# A nanobody against a Sutterella gp18 domain protein

The target is a cyanophage baseplate Pam3 plug gp18 domain-containing protein from Sutterella, possibly just one domain of it.

Target sequence: MIRIPLQTLPNQEFSIVLDGQNCVINLRQMGGFLYLTLTADEVKICDSHVCRTMSPIPVWNTPDFAGRLFFLDSGGKSASPQYDALGDRFTLNYATEEEWRALTA

Starting nanobody: QVQLVESGGGLVQAGGSLRLSCGASGTDFDIESMGWYRQASGKQRELVASIFSGFLPLYADSVKGRFTISRDNAKNTVYLQMNSLKPEDTAVYYCKASGVYDRKLRAYWGQGTQVTVSS

In silico complex, binder last:
């Protein structure tokens, strides 16, 4: 399980290697909601997923992605992630499927 | 470059306790996660416990309530307190450390320490 570094921006896109997969993560603030698009090894895993604290990305286990992305609220209030506190209060994290099951069991 | 050194393994009777330690050295980036995996003879390596950023622990169901993970972030050292040990806890225990460096998940493994629980 690791924290993915984020910038405090309403729009950002970056690449990261997660468990040998070349992933592209796009974050886009649209009004009161933050949306995430994930591509792993050129396969779109999700498109414009509405980000919520402790909500897994992808929602369902898939062989096309090795684990789950999820947001945490370090303020302890389980608030929905917003662009102006990304990388500080709101962190994006990666867990393997095994780690995700251990966290949520 | 990153080296993980486990210690504290050994032979113990069922119902006994052991404390494992793992120190990380040679890293020039922050370790976000440290944890313990185990591999019993003829089985796949499995997660035992992990701690994220020194405050978020996770445990396999088989050890929940018996094992406690903790981390000293200043020393990059993780500890596993193993209580109420059972023969099925017998395995080689591996330390794992993970972080992000240069936009890549980096994971490092220790050499393993044997834990043997006799009935």
């Amino acid at each position: 399980m690791i924290r993915i570094p984020l910038q405090t921006l309403p729009n950002q896109e970056f690449s990261i290697v997660l468990d040998g997969q070349n992933c592209v993560i796009n974050l886009r603030q649209m009004g009161g909601f933050l949306y995430l698009t994930l591509t792993a090894d050129e396969v779109k895993i999700c498109d414009s997923h509405v980000c919520r604290t402790m909500s897994p990305i992808p929602v369902w286990n898939t062989p096309d992605f090795a684990g789950r992305l999820f947001f945490l609220d370090s303020g302890g209030k389980s608030a929905s992630p917003q662009y102006d506190a990304l990388g500080d209060r709101f962190t994006l994290n990666y867990a393997t499927e095994e780690e995700w099951r251990a966290l949520t069991a | 470059q990153v080296q993980l050194v486990e210690s504290g393994g050994g032979l113990v009777q069922a119902g006994g306790s052991l404390r494992l330690s793992c120190g990380a050295s040679g890293t020039d980036f922050d370790i976000e996660s440290m944890g313990w995996y185990r591999q019993a003879s003829g089985k796949q390596r499995e997660l035992v416990a992990s701690i994220f950023s020194g405050f978020l622990p996770l445990y396999a169901d088989s050890v929940k309530g018996r094992f406690t993970i903790s981390r000293d972030n200043a020393k990059n050292t993780v500890y596993l307190q193993m209580n109420s040990l059972k023969p099925e806890d017998t395995a080689v225990y591996y330390c794992k450390a993970s972080g992000v460096y240069d936009r890549k998940l980096r994971a490092y493994w220790g050499q393993g320490t044997q834990v043997t629980v006799s009935s």

Residues are numbered sequentially along each chain, without an antibody scheme. Structures and outcomes alike come from computed models, not measurements.

The nanobody's CDR1 and F52 in CDR2 meet the target's N-terminal M1, I2 and R3. Framework L47 and CDR2's L56 and L58 rest against the target helix spanning E98 to L103, while CDR3 pairs its backbone with the target's strand at V17. Each candidate mutates the baseline, the best nanobody so far.

## The target's N-terminus and nearby strand

Q: Claim: the R103Y candidate binds better than the baseline. Agree or disagree?

A: Disagree; it is predicted to be about equal, so the baseline stays. Tyrosine keeps this CDR3 position's contact with target F14 and backbone bond to target V17, and adds target I16. Elsewhere, binder E32 loses its salt bridge to target R3, perhaps offsetting the gain.

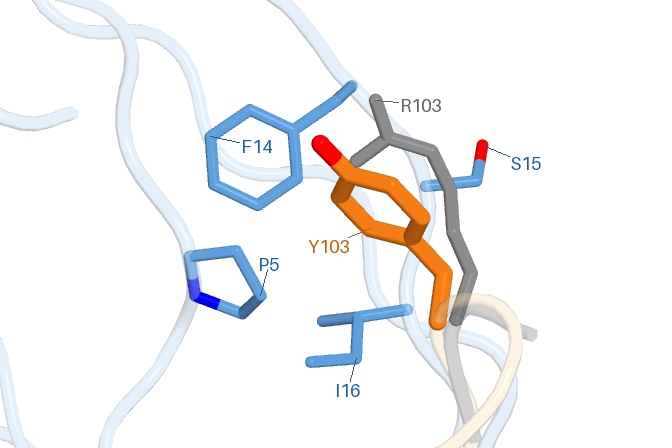
R103Y near target P5, F14 and I16, with the old side chain gray, the new one orange and target residues blue. These views use one predicted model apiece and draw its polar contacts as dashes; the text goes by what most predictions agree on, which may be fewer bonds.

Q: In which direction do S33F and F52W together shift affinity?

A: Sharply downward, by prediction. Binder S33 normally hydrogen-bonds to the backbone of target M1, and F52 lies against target M1, I2, R3 and N93. The enlarged pair yields no reliable pose; crowding is plausible, but neither mutation is isolated.

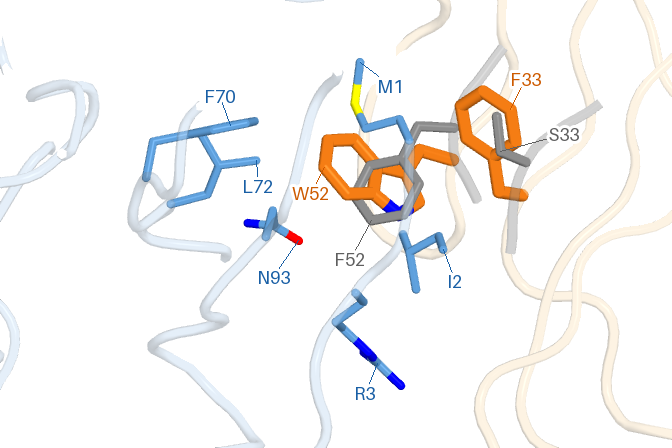
S33F and F52W near target M1, I2, R3 and N93.

Q: Up, down or flat: how does F52M affect binding?

A: Far down, in the model. Methionine retains target M1 and I2 but gives up R3 and N93, and binder E32's salt bridge disappears. A flexible chain seems a poor substitute for the ring's broad face.

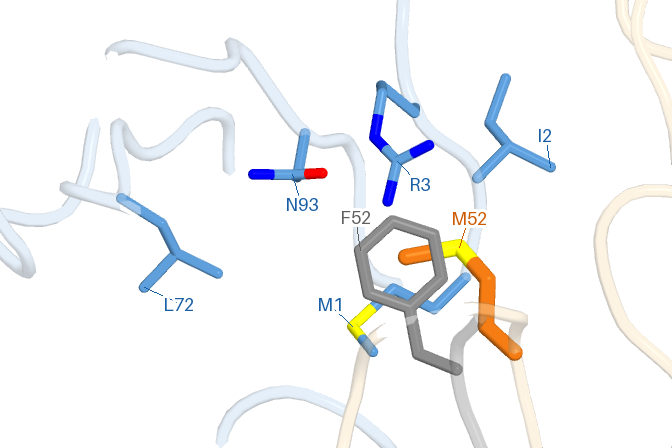
F52M near target M1, I2, R3 and N93.

Q: Is the candidate with S98F and R103Y predicted to be the better binder?

A: No, predicted far worse, with no dependable pose. Binder S98 originally just grazes target M1 and I2. Since R103Y alone is neutral, suspicion falls on S98F or the combination.

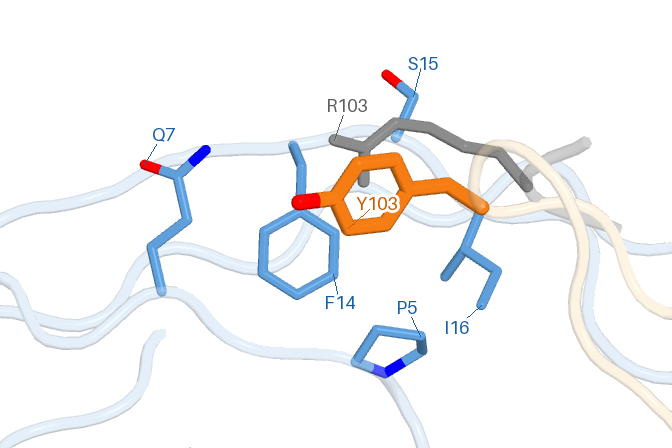
R103Y near target P5, F14 and I16.

Q: Are S33K and L56F together affinity-enhancing, reducing or neutral?

A: Strongly reducing, as computed. The pair replaces the serine bonded to target M1 and the leucine resting on target L103. The model cannot place this candidate convincingly, so its contacts offer no explanation.

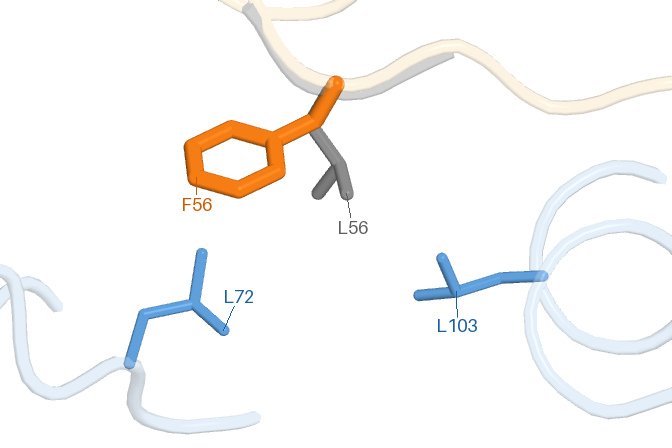
L56F near target L72 and L103, with the variant laid onto the earlier design's pose.

Q: Claim: V100A improves on the baseline. Agree or disagree?

A: Disagree; predicted binding is far worse. In CDR3, valine nestles against target I2, P5 and I16, whereas alanine only brushes target R3. Binder S33 and R103 also lose their hydrogen bonds to the target backbone, suggesting that valine's nonpolar fit steadies the wider interface.

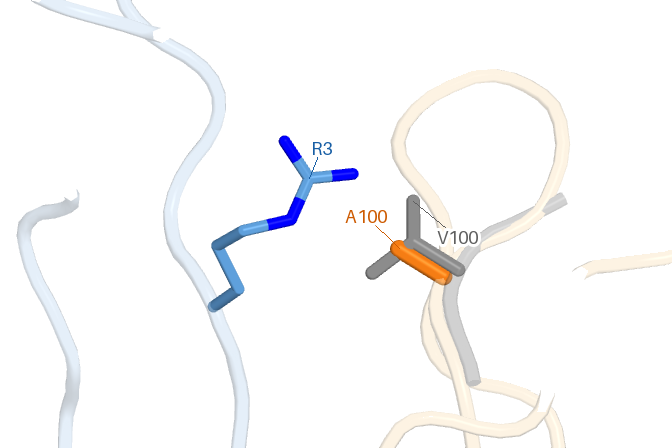
V100A near target R3, with the old binder laid onto the new pose.

Q: Which way do F52I and V100E move affinity?

A: Steeply downward, the model predicts, and no credible pose emerges. One mutation removes the ring against the target's N-terminus; the other puts a charge where valine meets nonpolar residues. Either could be responsible.

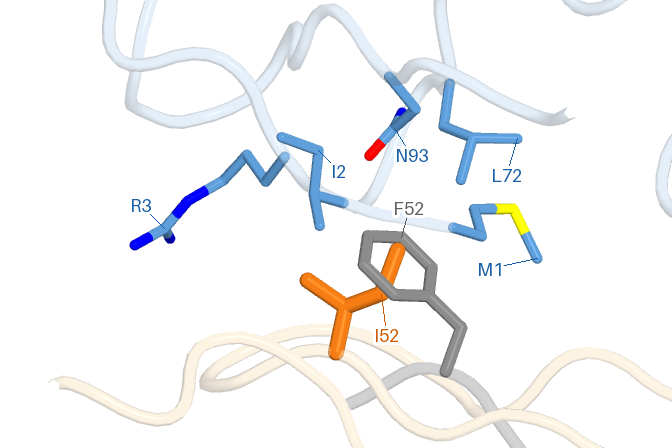
F52I near target M1, I2, R3 and N93.

Q: Up, down or flat for E32W with S33M?

A: Far down, by prediction, without a trustworthy pose. Both CDR1 side chains become larger and nonpolar, unable to supply E32's salt bridge to target R3 or S33's hydroxyl for target M1. Their separate effects are unknown.

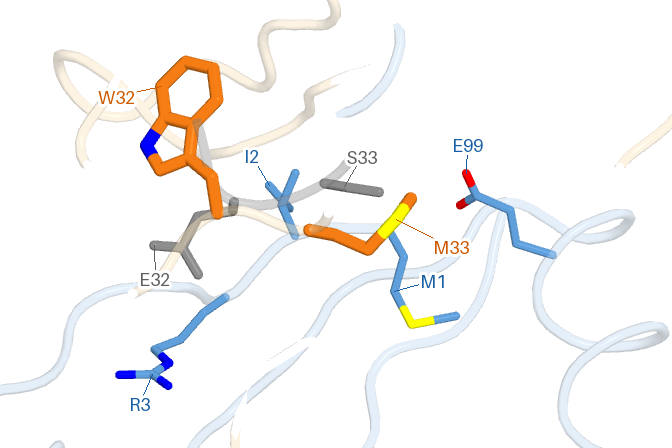
E32W and S33M near target M1, I2 and R3.

## The helix face and surrounding loops

Q: Is the candidate with L58I and L105M predicted to bind better?

A: Yes, predicted better, and it becomes the baseline. Binder I58 keeps target E99, A102 and L103 but releases M1. Binder M105 preserves the contacts with target I2, L18 and Y94 and the backbone bond to V17, and also reaches D19, though binder V100 loses target I16. Methionine's reach may help, but credit belongs to the pair.

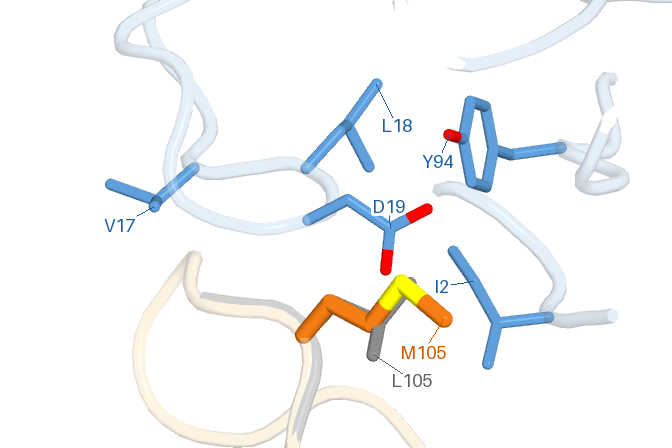
L105M near target I2, V17, L18, D19 and Y94.

Q: Do L56F and G99D enhance affinity, reduce it or leave it alone?

A: They are predicted neutral and are not kept. Phenylalanine touches target L103 less than leucine does, and aspartate, like glycine, only skims target I2. Tolerance of L56F here points toward S33K as the earlier problem, although the baselines differ.

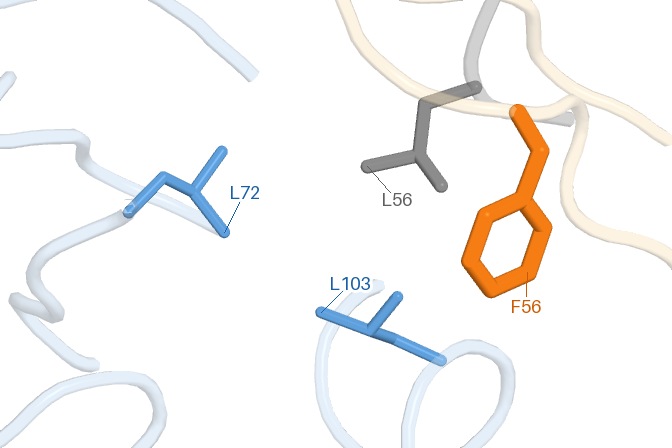
L56F near target L72 and L103.

Q: Claim: F52Y with G99Y beats the baseline. Agree or disagree?

A: Disagree; it is predicted to bind worse. Binder Y52 keeps the ring's contacts and adds hydrogen bonds to target N93 and the R3 backbone, while binder Y99 hardly meets target I2. Binder E32 trades its salt bridge for a backbone bond, but that also happens in the preceding neutral candidate. The contacts leave the decline unexplained.

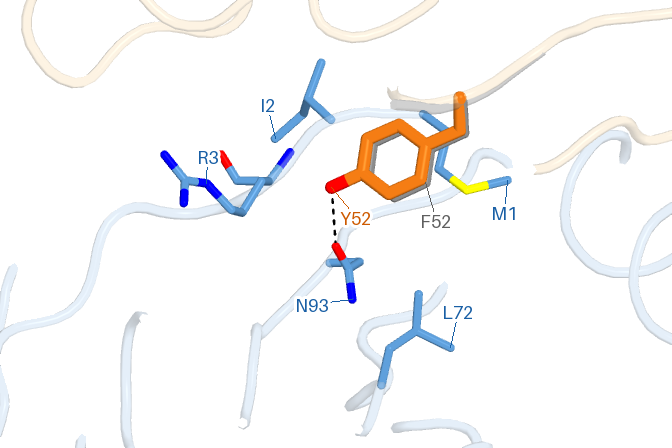
F52Y near target M1, I2, R3 and N93.

Q: In which direction do S98W and G99Q shift affinity?

A: Downward; predicted affinity drops. Tryptophan leans on target M1 and I2 more than serine does and hydrogen-bonds to target E99, while glutamine makes no lasting contact. The larger side chains may strain CDR3, though the contacts do not show this.

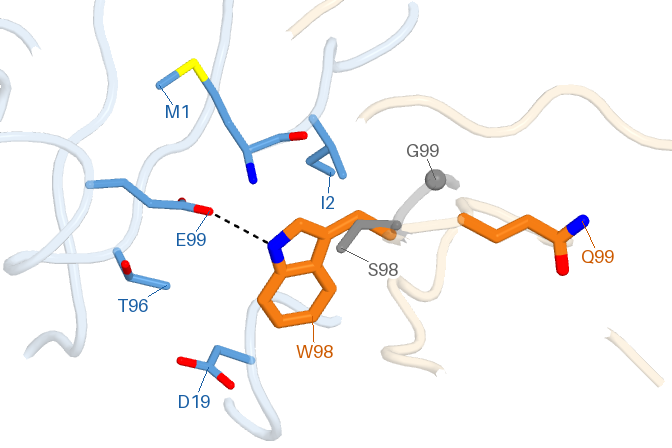
S98W and G99Q near target M1, I2 and E99.

## CDR3 and its neighbours across the interface

Q: Up, down or flat: what do E32D and R103Y do to binding?

A: Up, by prediction, and both enter the baseline. The shorter aspartate exchanges the salt bridge with target R3 for a bond to its backbone. Tyrosine gives up the hydrogen bond arginine now makes to target P5, but lies across target P5, F14 and I16, a patch suited to a ring. Binder F52 also gains target L72. R103Y alone is neutral on the starting design, so the gain may depend on E32D or the other retained mutations.

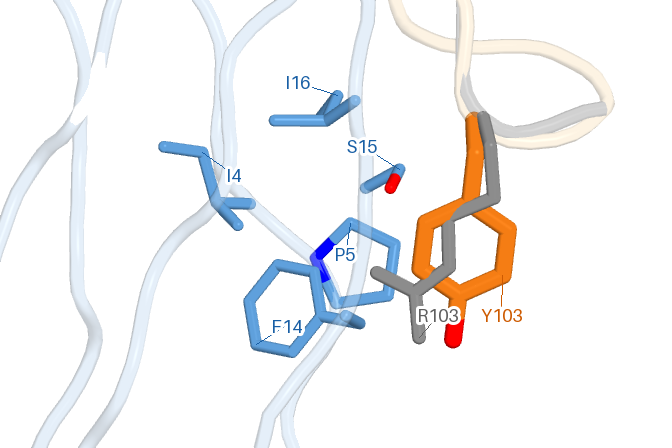
R103Y near target P5, F14 and I16.

Q: Is K104R predicted to be the better binder?

A: No, predicted comparable, so lysine stays. Both side chains rest on target V17, and arginine finds no new partner.

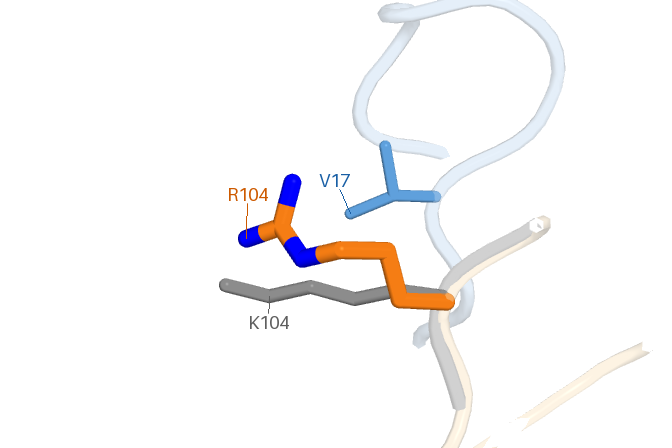
K104R beside target V17.

Q: Is A107N affinity-enhancing, reducing or neutral?

A: Enhancing, as modelled, and it joins the baseline. Alanine has no stable target contact, whereas asparagine hydrogen-bonds to target D19. An amide suits this acidic loop residue, and the added bond probably explains the gain.

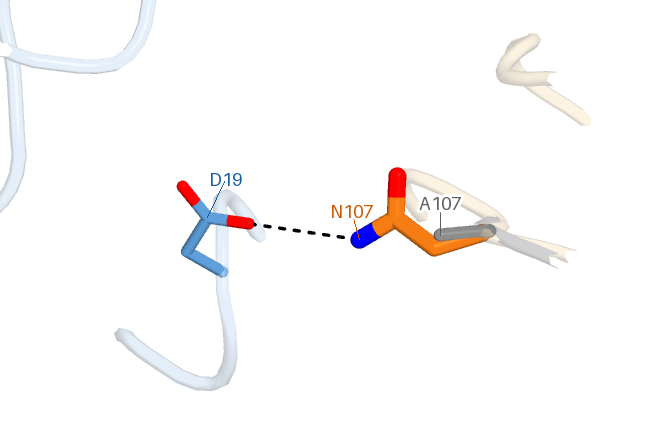
A107N beside target D19.

Q: Claim: F52D binds better than the baseline. Agree or disagree?

A: Disagree; it is predicted worse. Of the ring's partners, target M1, I2, R3, L72 and N93, aspartate retains only M1. As with methionine, lost ring packing is the likely cost.

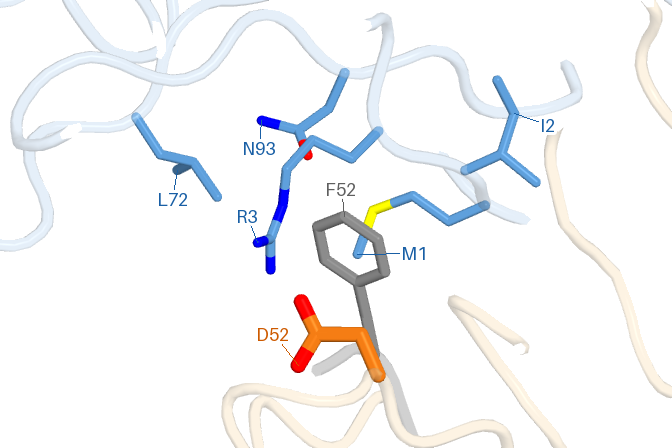
F52D near target M1, I2, R3, L72 and N93.

Q: Which way do V100Y and M105L move affinity?

A: Far downward, in the prediction, and the pose shifts. Tyrosine leaves target I2 for R3, leucine keeps only target I2, and position 105 loses its backbone bond to target V17. Binder S33 and L47 lose hydrogen bonds too. Leucine fits in the starting design, so the bulky tyrosine is the likelier cause.

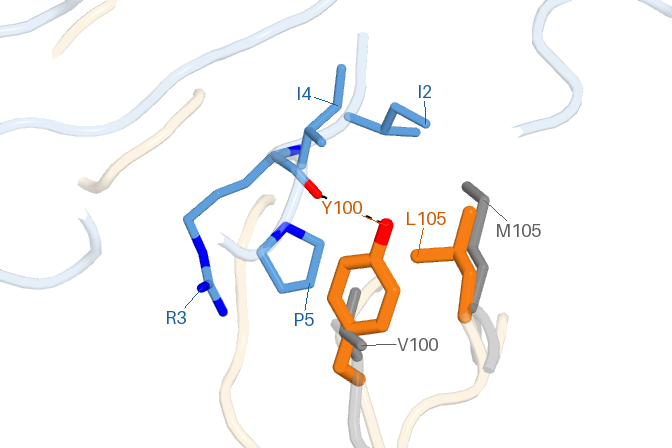
V100Y and M105L near target I2, R3 and P5, with the old binder laid onto the new pose.

Q: Up, down or flat for K104N?

A: Flat, as computed, so the baseline stands. Asparagine still touches target V17, suggesting that a positive charge is dispensable here.

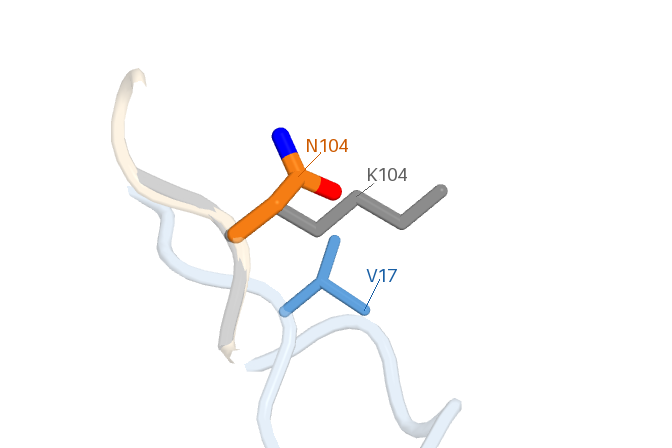
K104N beside target V17.

## What this target wants

The best design carries E32D, L58I, R103Y, L105M and A107N. It is predicted to bind far better than the start, with a confidently modelled interface.

Final sequence: QVQLVESGGGLVQAGGSLRLSCGASGTDFDIDSMGWYRQASGKQRELVASIFSGFLPIYADSVKGRFTISRDNAKNTVYLQMNSLKPEDTAVYYCKASGVYDYKMRNYWGQGTQVTVSS

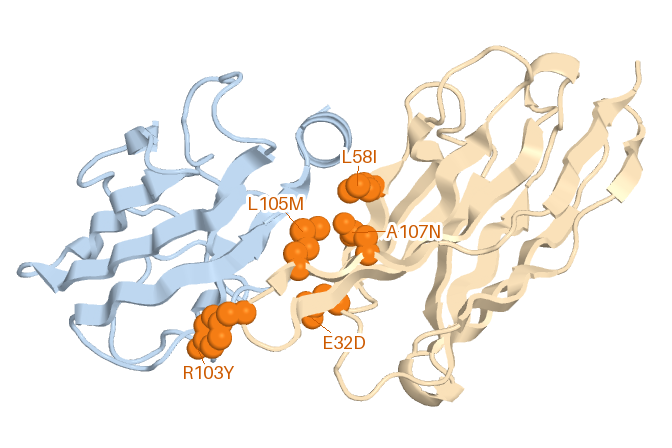
The final complex, with the target pale blue, the binder pale orange and side chains that differ from the start as orange spheres.

The predictions favor phenylalanine at binder position 52 and a compact, nonpolar valine at 100, both against the target's N-terminus, with S33 bonding to the backbone of target M1. Along the target's strand, they favor backbone pairing with V17, and a binder amide at 107 for target D19. D32 with Y103, and I58 with M105, succeed as pairs, supplying a short acidic residue by target R3, a ring over target F14, and nonpolar side chains against the helix and target L18. Binder position 104 accepts several polar residues, and the salt bridge to target R3 appears optional.

The models argue against replacing binder F52 or V100, and every candidate enlarging S33 or S98 fares worse, though always alongside another mutation. Extra hydrogen bonds alone do not ensure better predicted binding.